# Nanobody substitutions at the zinc motif of a metallopeptidase

The glutamate of the HEXXH zinc-binding motif is the most distinctive residue of this site on a neutral zinc metallopeptidase from Alphaproteobacteria. It sits among histidines on a helix, near a short strand and several acidic side chains.

Target sequence: MTAPDLERFDALARAAYQRLPAAFRALCGNVVIHVAEEPEPEILREMGISDPLELSGLFEGVPFGEAEDAAPSHVHLYRRAILAEAAEEGIGLEELVTHVLVHEIGHHFGLSDEDMHAIEEAAE

Starting nanobody (VHH) sequence: DVQLVESGGGLVQPGGSLRLSCAASGRIRGNYSMGWFRQAPGKEREFIGAIAWRNGATYYAVSEKGRFTISRDNSKNTLYLQMNSLRPEDTAVYYCAAMWSLYIDEDPPGYGYWGQGTLVTVSS

Computed backbone of the complex, before any changes:
């Protein structure tokens, strides 16, 4: 089985998001999912990351208390890093993509680790 | 999954030093942050400090006035806590913890992986 290209990876990520529980997706509001091979150099500099394979995902959203009612949140998934982690850990690609989505978003909204695991387990 | 094992605890006299280690069962990737907590008898678990694995940046609880230093050895998947000028009130079970997040969190519920703890006793 060959690793998915970026287009197939994008489809996989969108499907994984849609399988998340409706209550969780409602919490997220408008979310735009972005996939890329690697983070942009500017992002790596901001995060203090020298190896782009160390960053699997990134959530960019409106902070709590900054009322931009129409502004979407942005979730970035980085294909090379996610494929490398899945292969190294022997984890299914869909499972890891779901994990990245839930944890990037969940930490932003202050969810506990227990809450995030429940969301992952409830994914269809 | 990350399994964490603390070591290096023991009996030490006031004014003494100890170095605690926390060994991880697998490679810690850059999306992880790791922290040290402690729990004295009859008290809640207290945050000591944390490190962002991606770049080694550290953060300490305000109450820790420079006596403790957190470091890591990425090649050994090991987190360290150097404790100097120990006092009887430092007596506690010390825990290392990890969470899949780029960011530091002082609150225990955000951490999904915990060691079993190592006892430090500071007494004459």
């Amino acid at each position: 089985m060959t690793a998915p290209d970026l287009e197939r990876f994008d489809a996989l990520a969108r499907a994984a998001y849609q399988r998340l529980p409706a209550a969780f997706r409602a919490l997220c509001g408008n979310v735009v999912i972005h996939v890329a091979e690697e983070p942009e150099p500017e992002i790596l500099r901001e995060m203090g990351i020298s190896d782009p394979l160390e960053l699997s995902g990134l959530f960019e959203g409106v902070p709590f208390g900054e009322a931009e009612d129409a502004a979407p949140s942005h979730v970035h998934l980085y294909r090379r890093a996610i494929l490398a982690e899945a292969a190294e850990e022997g984890i299914g690609l869909e499972e890891l993509v779901t994990h990245v989505l839930v944890h990037e978003i969940g930490h932003h909204f202050g969810l506990s680790d227990e809450d995030m695991h429940a969301i992952e387990e409830a994914a269809e | 999954d990350v399994q964490l094992v603390e070591s290096g605890g023991g009996l030490v006299q006031p004014g003494g030093s100890l170095r605690l280690s926390c060994a991880a069962s697998g490679r810690i990737r850059g999306n992880y942050s790791m922290g040290w907590f402690r729990q004295a008898p009859g008290k809640e678990r207290e945050f000591i400090g944390a490190i962002a694995w991606r770049n080694g940046a550290t953060y300490y609880a305000v109450s820790e006035k420079g006596r403790f230093t957190i470091s890591r050895d990425n090649s050994k998947n090991t987190l360290y806590l150097q404790m100097n000028s120990l006092r009887p009130e430092d007596t506690a079970v010390y825990y290392c913890a990890a969470m899949w997040s780029l960011y530091i969190d002082e609150d225990p519920p955000g951490y999904g992986y915990w060691g079993q703890g190592t006892l430090v006793t500071v007494s004459s």

All structures and effects on binding are computed rather than measured. Numbering is sequential along each chain and follows no antibody scheme. Each design is made from and compared with the current lead, initially the starting nanobody, and its substitutions carry forward only if it becomes the lead.

## The three binding loops

The first design carries R27D in CDR1. The arginine's partners are unknown, because the starting nanobody cannot be placed reliably on the target. Computationally, the variant binds less favorably than the current lead. Its placement is also uncertain, although an added carboxylate plausibly suits this acidic site poorly.

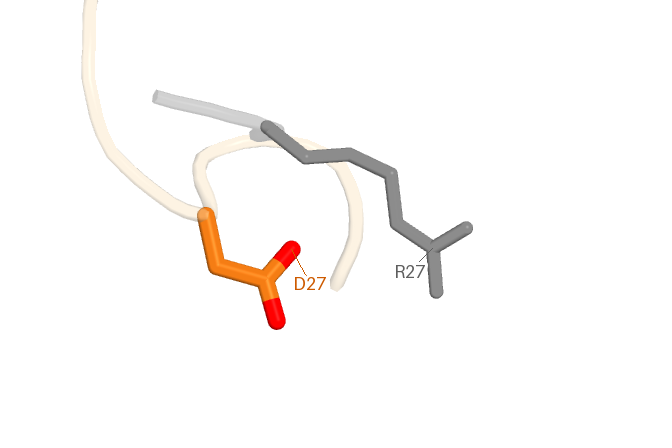
R27D, with the old binder laid onto the new pose, the old side chain gray and the new one orange; target residues, blue in other close-ups, are too distant to be drawn. Dashes in these pictures mark polar contacts in a single prediction; the text goes by what most predictions agree on, which may be fewer bonds.

N31L in CDR1 and W100I in CDR3 put aliphatic side chains at two positions with no assignable contacts. The pair leaves the nanobody a weaker predicted binder. No dependable binding mode emerges, and the two effects cannot be separated.

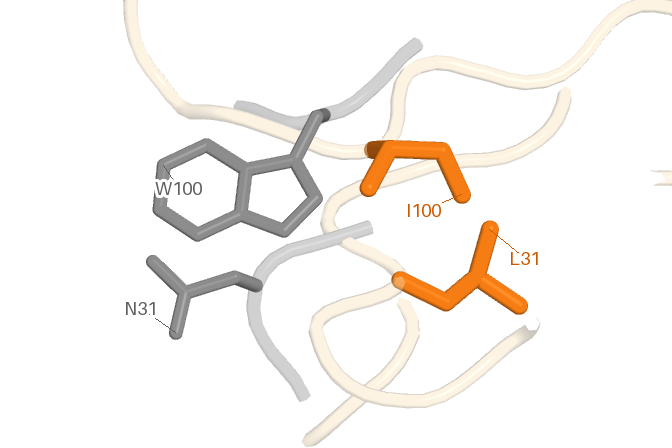
N31L and W100I, with the old binder laid onto the new pose and no target residue near enough to draw.

N55D converts a CDR2 amide, likewise without known partners, into an acid. The variant is predicted to lose affinity. Its position remains unresolved, so repulsion by the acidic target is only a possible cause.

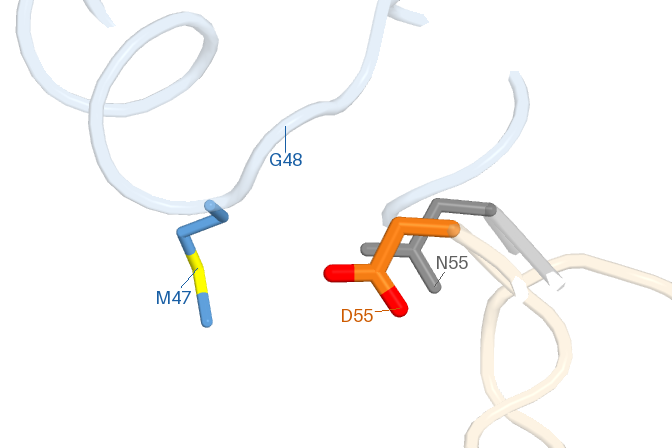
N55D with target residues M47 and G48.

R54I in CDR2 is combined with G110Y in CDR3, again replacing residues whose contacts are undefined. Modelling suggests that the pair greatly enhances recognition of the target, and this design becomes the current lead. The complex is now well defined: I54 rests against target I49, E54 and L55, while Y110 lies against target H107, G110, L111 and S112. Both probably bury nonpolar surface, but this comparison cannot credit either alone.

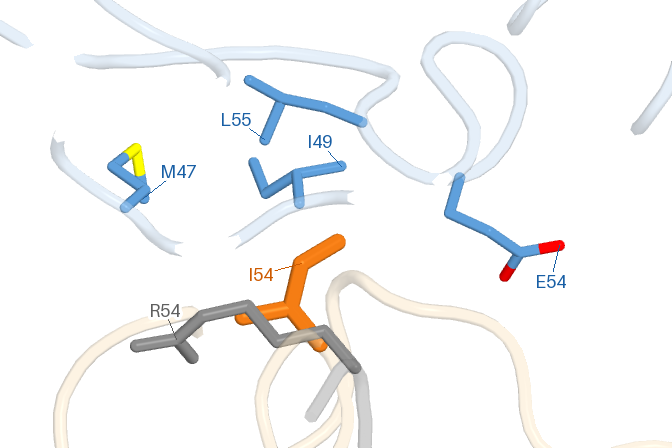
R54I with target residues M47, I49, E54 and L55.

## The nonpolar patch, central strand and neighboring helices

I54T puts a smaller, hydroxyl-bearing residue in place of the isoleucine that meets target I49, E54 and L55. Predicted affinity is much lower after this substitution. The nanobody no longer docks reliably. Threonine keeps the branched shape of isoleucine, so the patch appears to need greater nonpolar bulk.

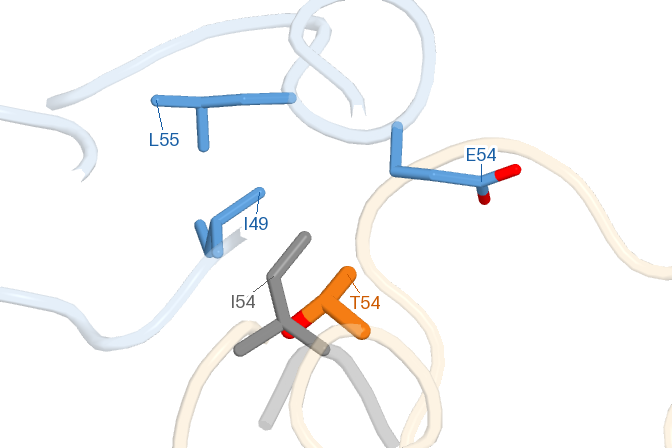
I54T with target residues I49, E54 and L55.

R29N and N31H alter CDR1 together. In the current lead, R29 forms salt bridges with target E85 and E88 and a hydrogen bond to the L53 backbone. N31 hydrogen-bonds to target E104 and the backbone of S56 and G57. Computed binding is far less favorable for this design, and its orientation is uncertain. Loss of the long cationic side chain, a poorly fitting imidazole, or both could be responsible.

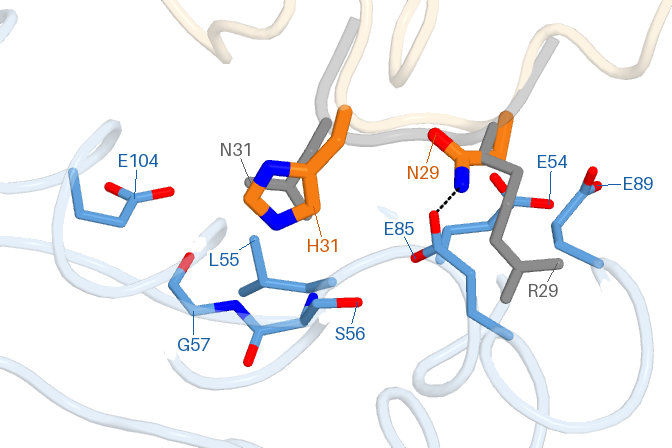
R29N and N31H with target residues including S56, G57, E85 and E104.

N31D and W100E replace the amide that bonds to target S56, G57 and E104 and the indole that lies against target H99, V100, H103 and E104. They leave the nanobody a much weaker binder in the prediction, with no reliable placement. Both put negative charge where target E104 could repel it, and W100E also removes a broad packing surface.

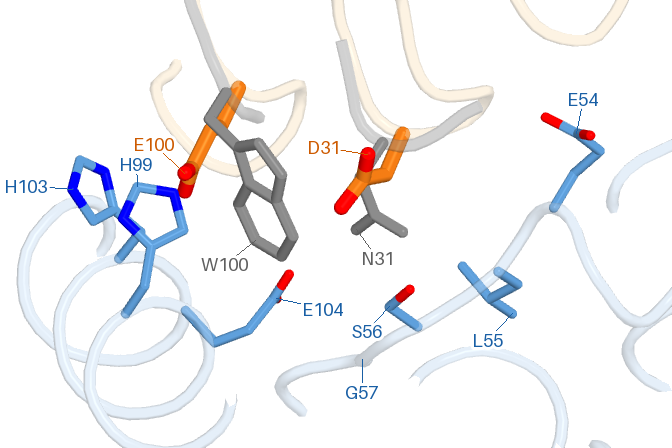
N31D and W100E laid onto the earlier design's pose, with target residues including S56, G57, H99, H103 and E104.

G112F adds an aromatic ring at a CDR3 glycine that only grazes target D113. The variant is expected to lose much of its affinity. No trustworthy complex results, perhaps because the ring crowds the interface or the loop needs glycine's flexibility.

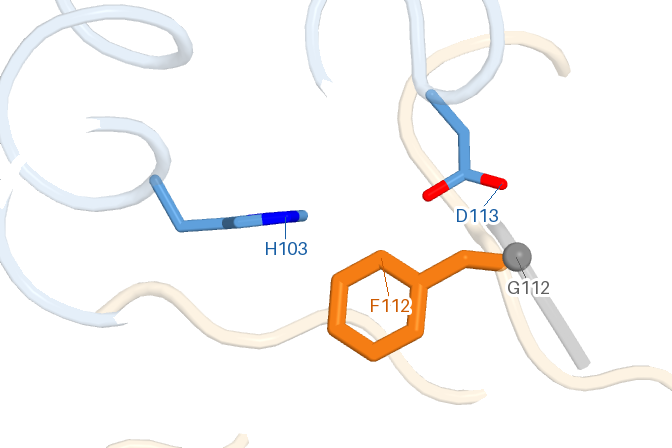
G112F with target residues H103 and D113.

N31Y changes only the asparagine bonded to target S56, G57 and E104. Modelling suggests that it severely hinders recognition. The binding mode becomes uncertain, probably because a bulky phenol cannot reproduce an amide's hydrogen bonds so close to the target backbone.

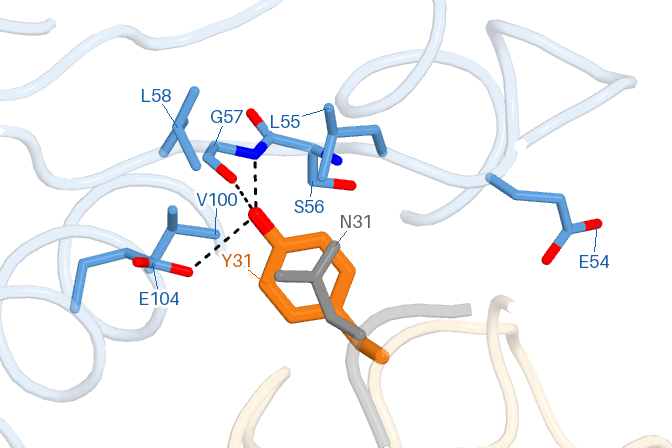
N31Y with target residues including S56, G57, L58, V100 and E104.

## CDR3 and the target surface around D113

P109N and G112H are introduced together. Binder P109 makes a main-chain hydrogen bond with the backbone of target D113, a residue that G112 scarcely reaches. Predicted affinity is lower after these substitutions. N109 keeps the backbone bond, H112 packs against and hydrogen-bonds to D113, and binder Y110 gains a bond to the backbone of target G110. These added contacts do not explain the decline.

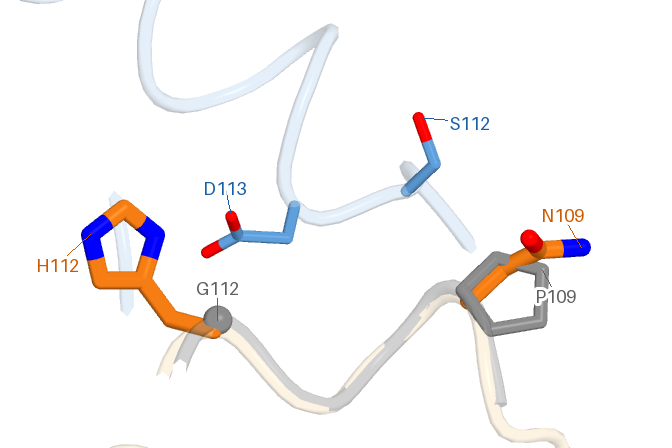
P109N and G112H with target residues S112 and D113.

P109V alone replaces the proline bonded to target D113. Computationally, this design binds comparably to the current lead, and it is not carried forward. V109 retains the bond and also contacts target S112. The tolerance is plausible, since the bond uses only main-chain atoms.

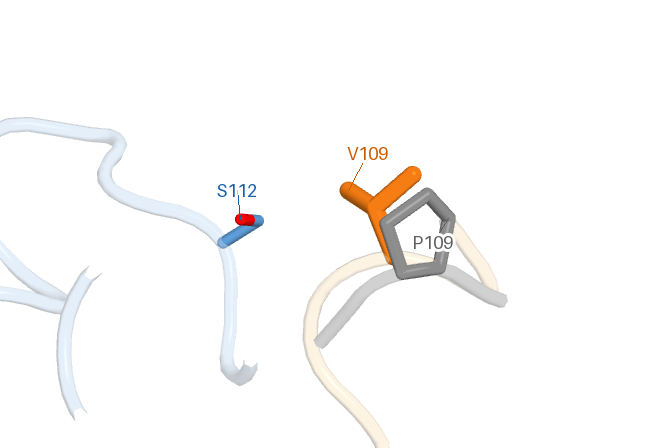
P109V with target residue S112.

L102A and Y110G shrink two CDR3 residues, the latter back to its starting glycine. L102 contacts target M47, L55 and L58, and Y110 covers target H107, G110, L111 and S112. The pair leaves the nanobody a stronger predicted binder, and this design becomes the current lead. A102 only brushes target L55 and E104, and binder G110 makes little contact. However, binder N31 gains a main-chain hydrogen bond with target E54, and both N31 and W100 now pack against target S56. Less bulk may let the loops seat more closely, although neither substitution is isolated.

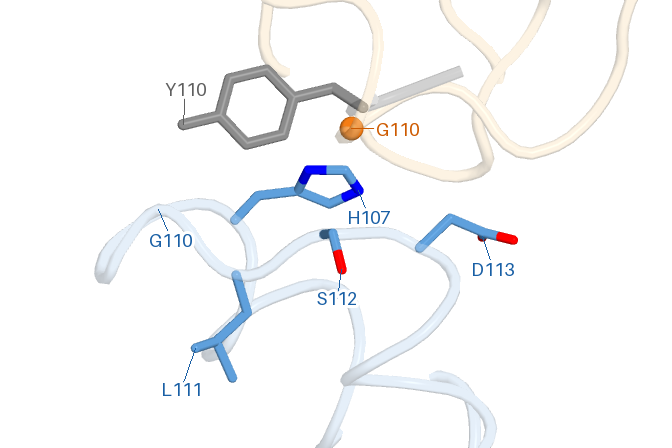
Y110G with target residues H107, G110, L111, S112 and D113.

## The zinc-motif helix and its acidic surroundings

N31Q adds a methylene to the residue that bonds to target E104 and the backbone of E54, S56 and G57. The variant gains predicted affinity and becomes the current lead. Q31 keeps the same partners, while binder W100 loses its packing against target E104, so the contacts offer no clear explanation. The longer amide may make the same bonds with better geometry.

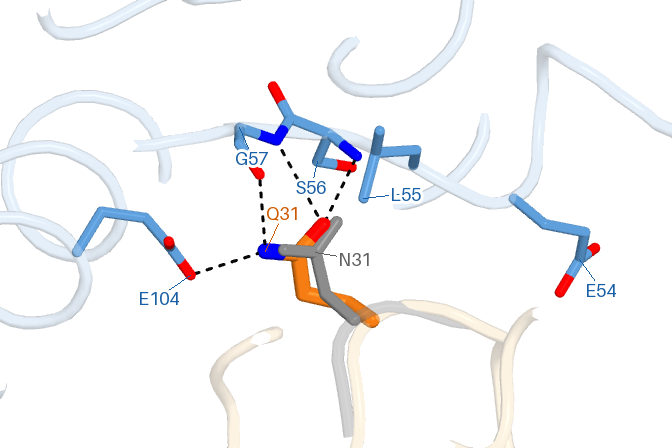
N31Q with target residues E54, L55, S56, G57 and E104.

R27K in CDR1 is paired with Y103F in CDR3. R27 forms salt bridges with target E54 and E88, and Y103 leans on target H107 and H108. Modelling suggests that the pair strongly hinders recognition. F103 preserves the histidine contacts, whereas K27 finds no stable partner. Suspicion therefore falls on lysine, which keeps the charge but lacks arginine's reach and broad guanidinium group, although it is not tested alone.

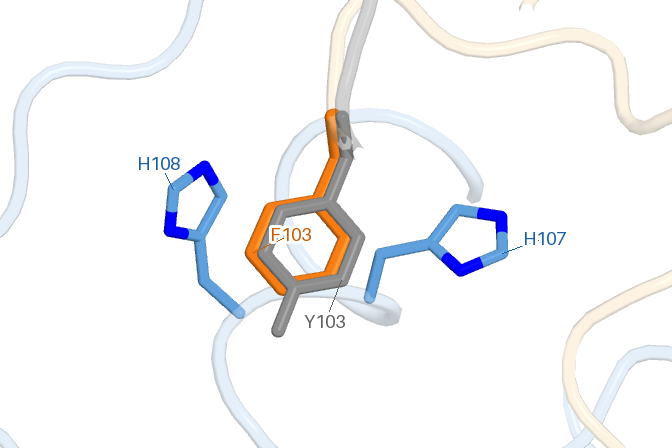
Y103F with target residues H107 and H108.

Y103S removes the ring that meets target H107 and H108. Predicted affinity is about the same afterward, and the current lead keeps its tyrosine. S103 makes only glancing contact with target E104, while binder Q31 gains packing against target G57. The ring thus seems dispensable, or its loss is offset nearby.

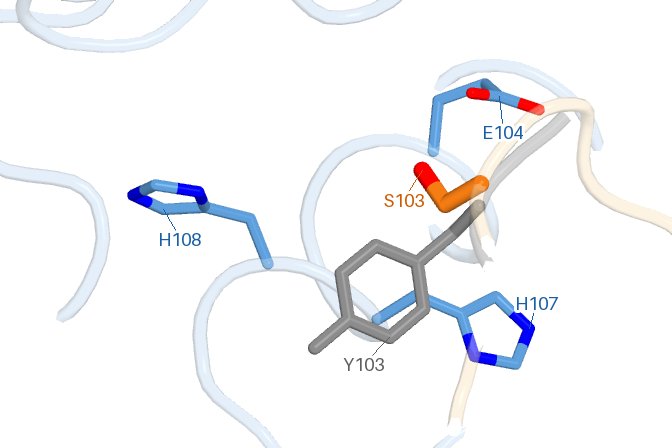
Y103S with target residues E104, H107 and H108.

Y111K replaces a CDR3 tyrosine in marginal contact with target D113. Computationally, the variant binds far less favorably than the current lead. It cannot be positioned reliably, despite adding positive charge near an acidic stretch. The sparse contact does not account for this; the tyrosine may instead support the shape of CDR3.

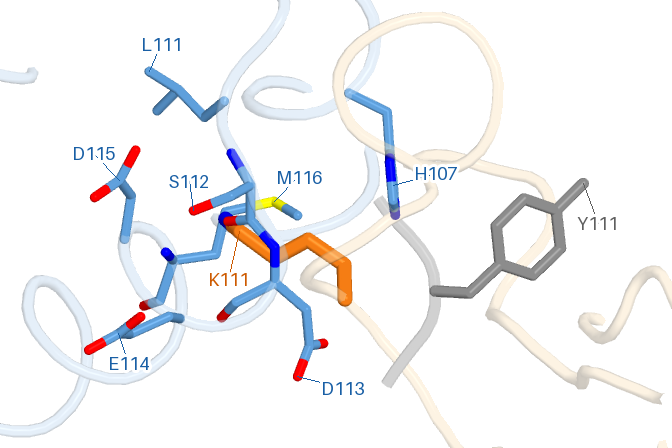
Y111K laid onto the earlier design's pose, with target residues including H107, D113, E114 and D115.

W100T replaces the tryptophan that lies against target S56, E85, H99, V100 and H103 and hydrogen-bonds to E85. The variant suffers a large loss of predicted affinity and has no well-defined binding mode. Threonine is probably too small to span the surfaces that the indole joins.

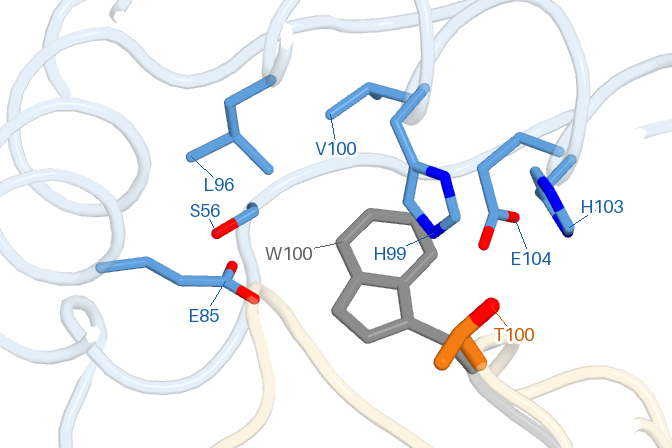
W100T laid onto the earlier design's pose, with target residues including S56, E85, H99, V100 and H103.

## The whole interface

The best design differs from the start by N31Q, R54I and L102A. It is predicted to bind far better, with a confidently modelled interface.

Its sequence: DVQLVESGGGLVQPGGSLRLSCAASGRIRGQYSMGWFRQAPGKEREFIGAIAWINGATYYAVSEKGRFTISRDNSKNTLYLQMNSLRPEDTAVYYCAAMWSAYIDEDPPGYGYWGQGTLVTVSS

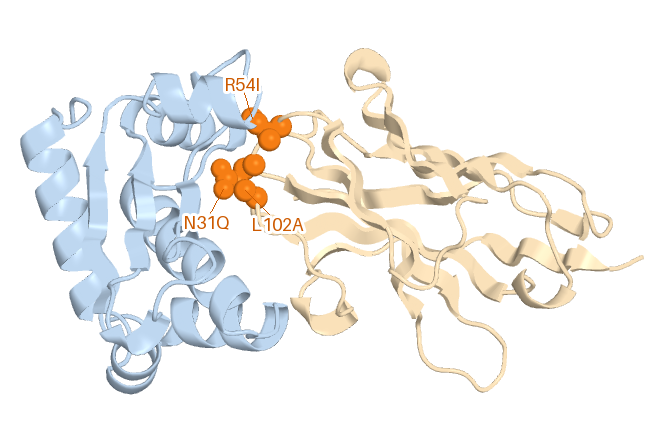
The final complex, with the target pale blue, the binder pale orange and the side chains that differ from the start shown as orange spheres.

In CDR1, the predictions favor arginines at positions 27 and 29, facing target E54, E85 and E88, although R29 is varied only in combination. Position 31 is best served by a neutral amide, preferably glutamine, which bonds to target E104 and the S56 and G57 backbone. In CDR2, nonpolar isoleucine at 54 suits the patch at target I49, and asparagine at 55 bonds to the target M47 backbone.

In CDR3, the predictions favor tryptophan at 100 against the zinc-motif helix, followed by small residues: the side chain of S101 and the backbone of A102 both bond to target E104. Tyrosine at 111 and glycine at 112 are worth keeping despite their slight contact, whereas 103 tolerates serine and 109 tolerates valine. The models argue against adding acids opposite this acidic site, placing rings at 31 or 112, shrinking 54 or 100, and assuming that lysine can stand in for arginine.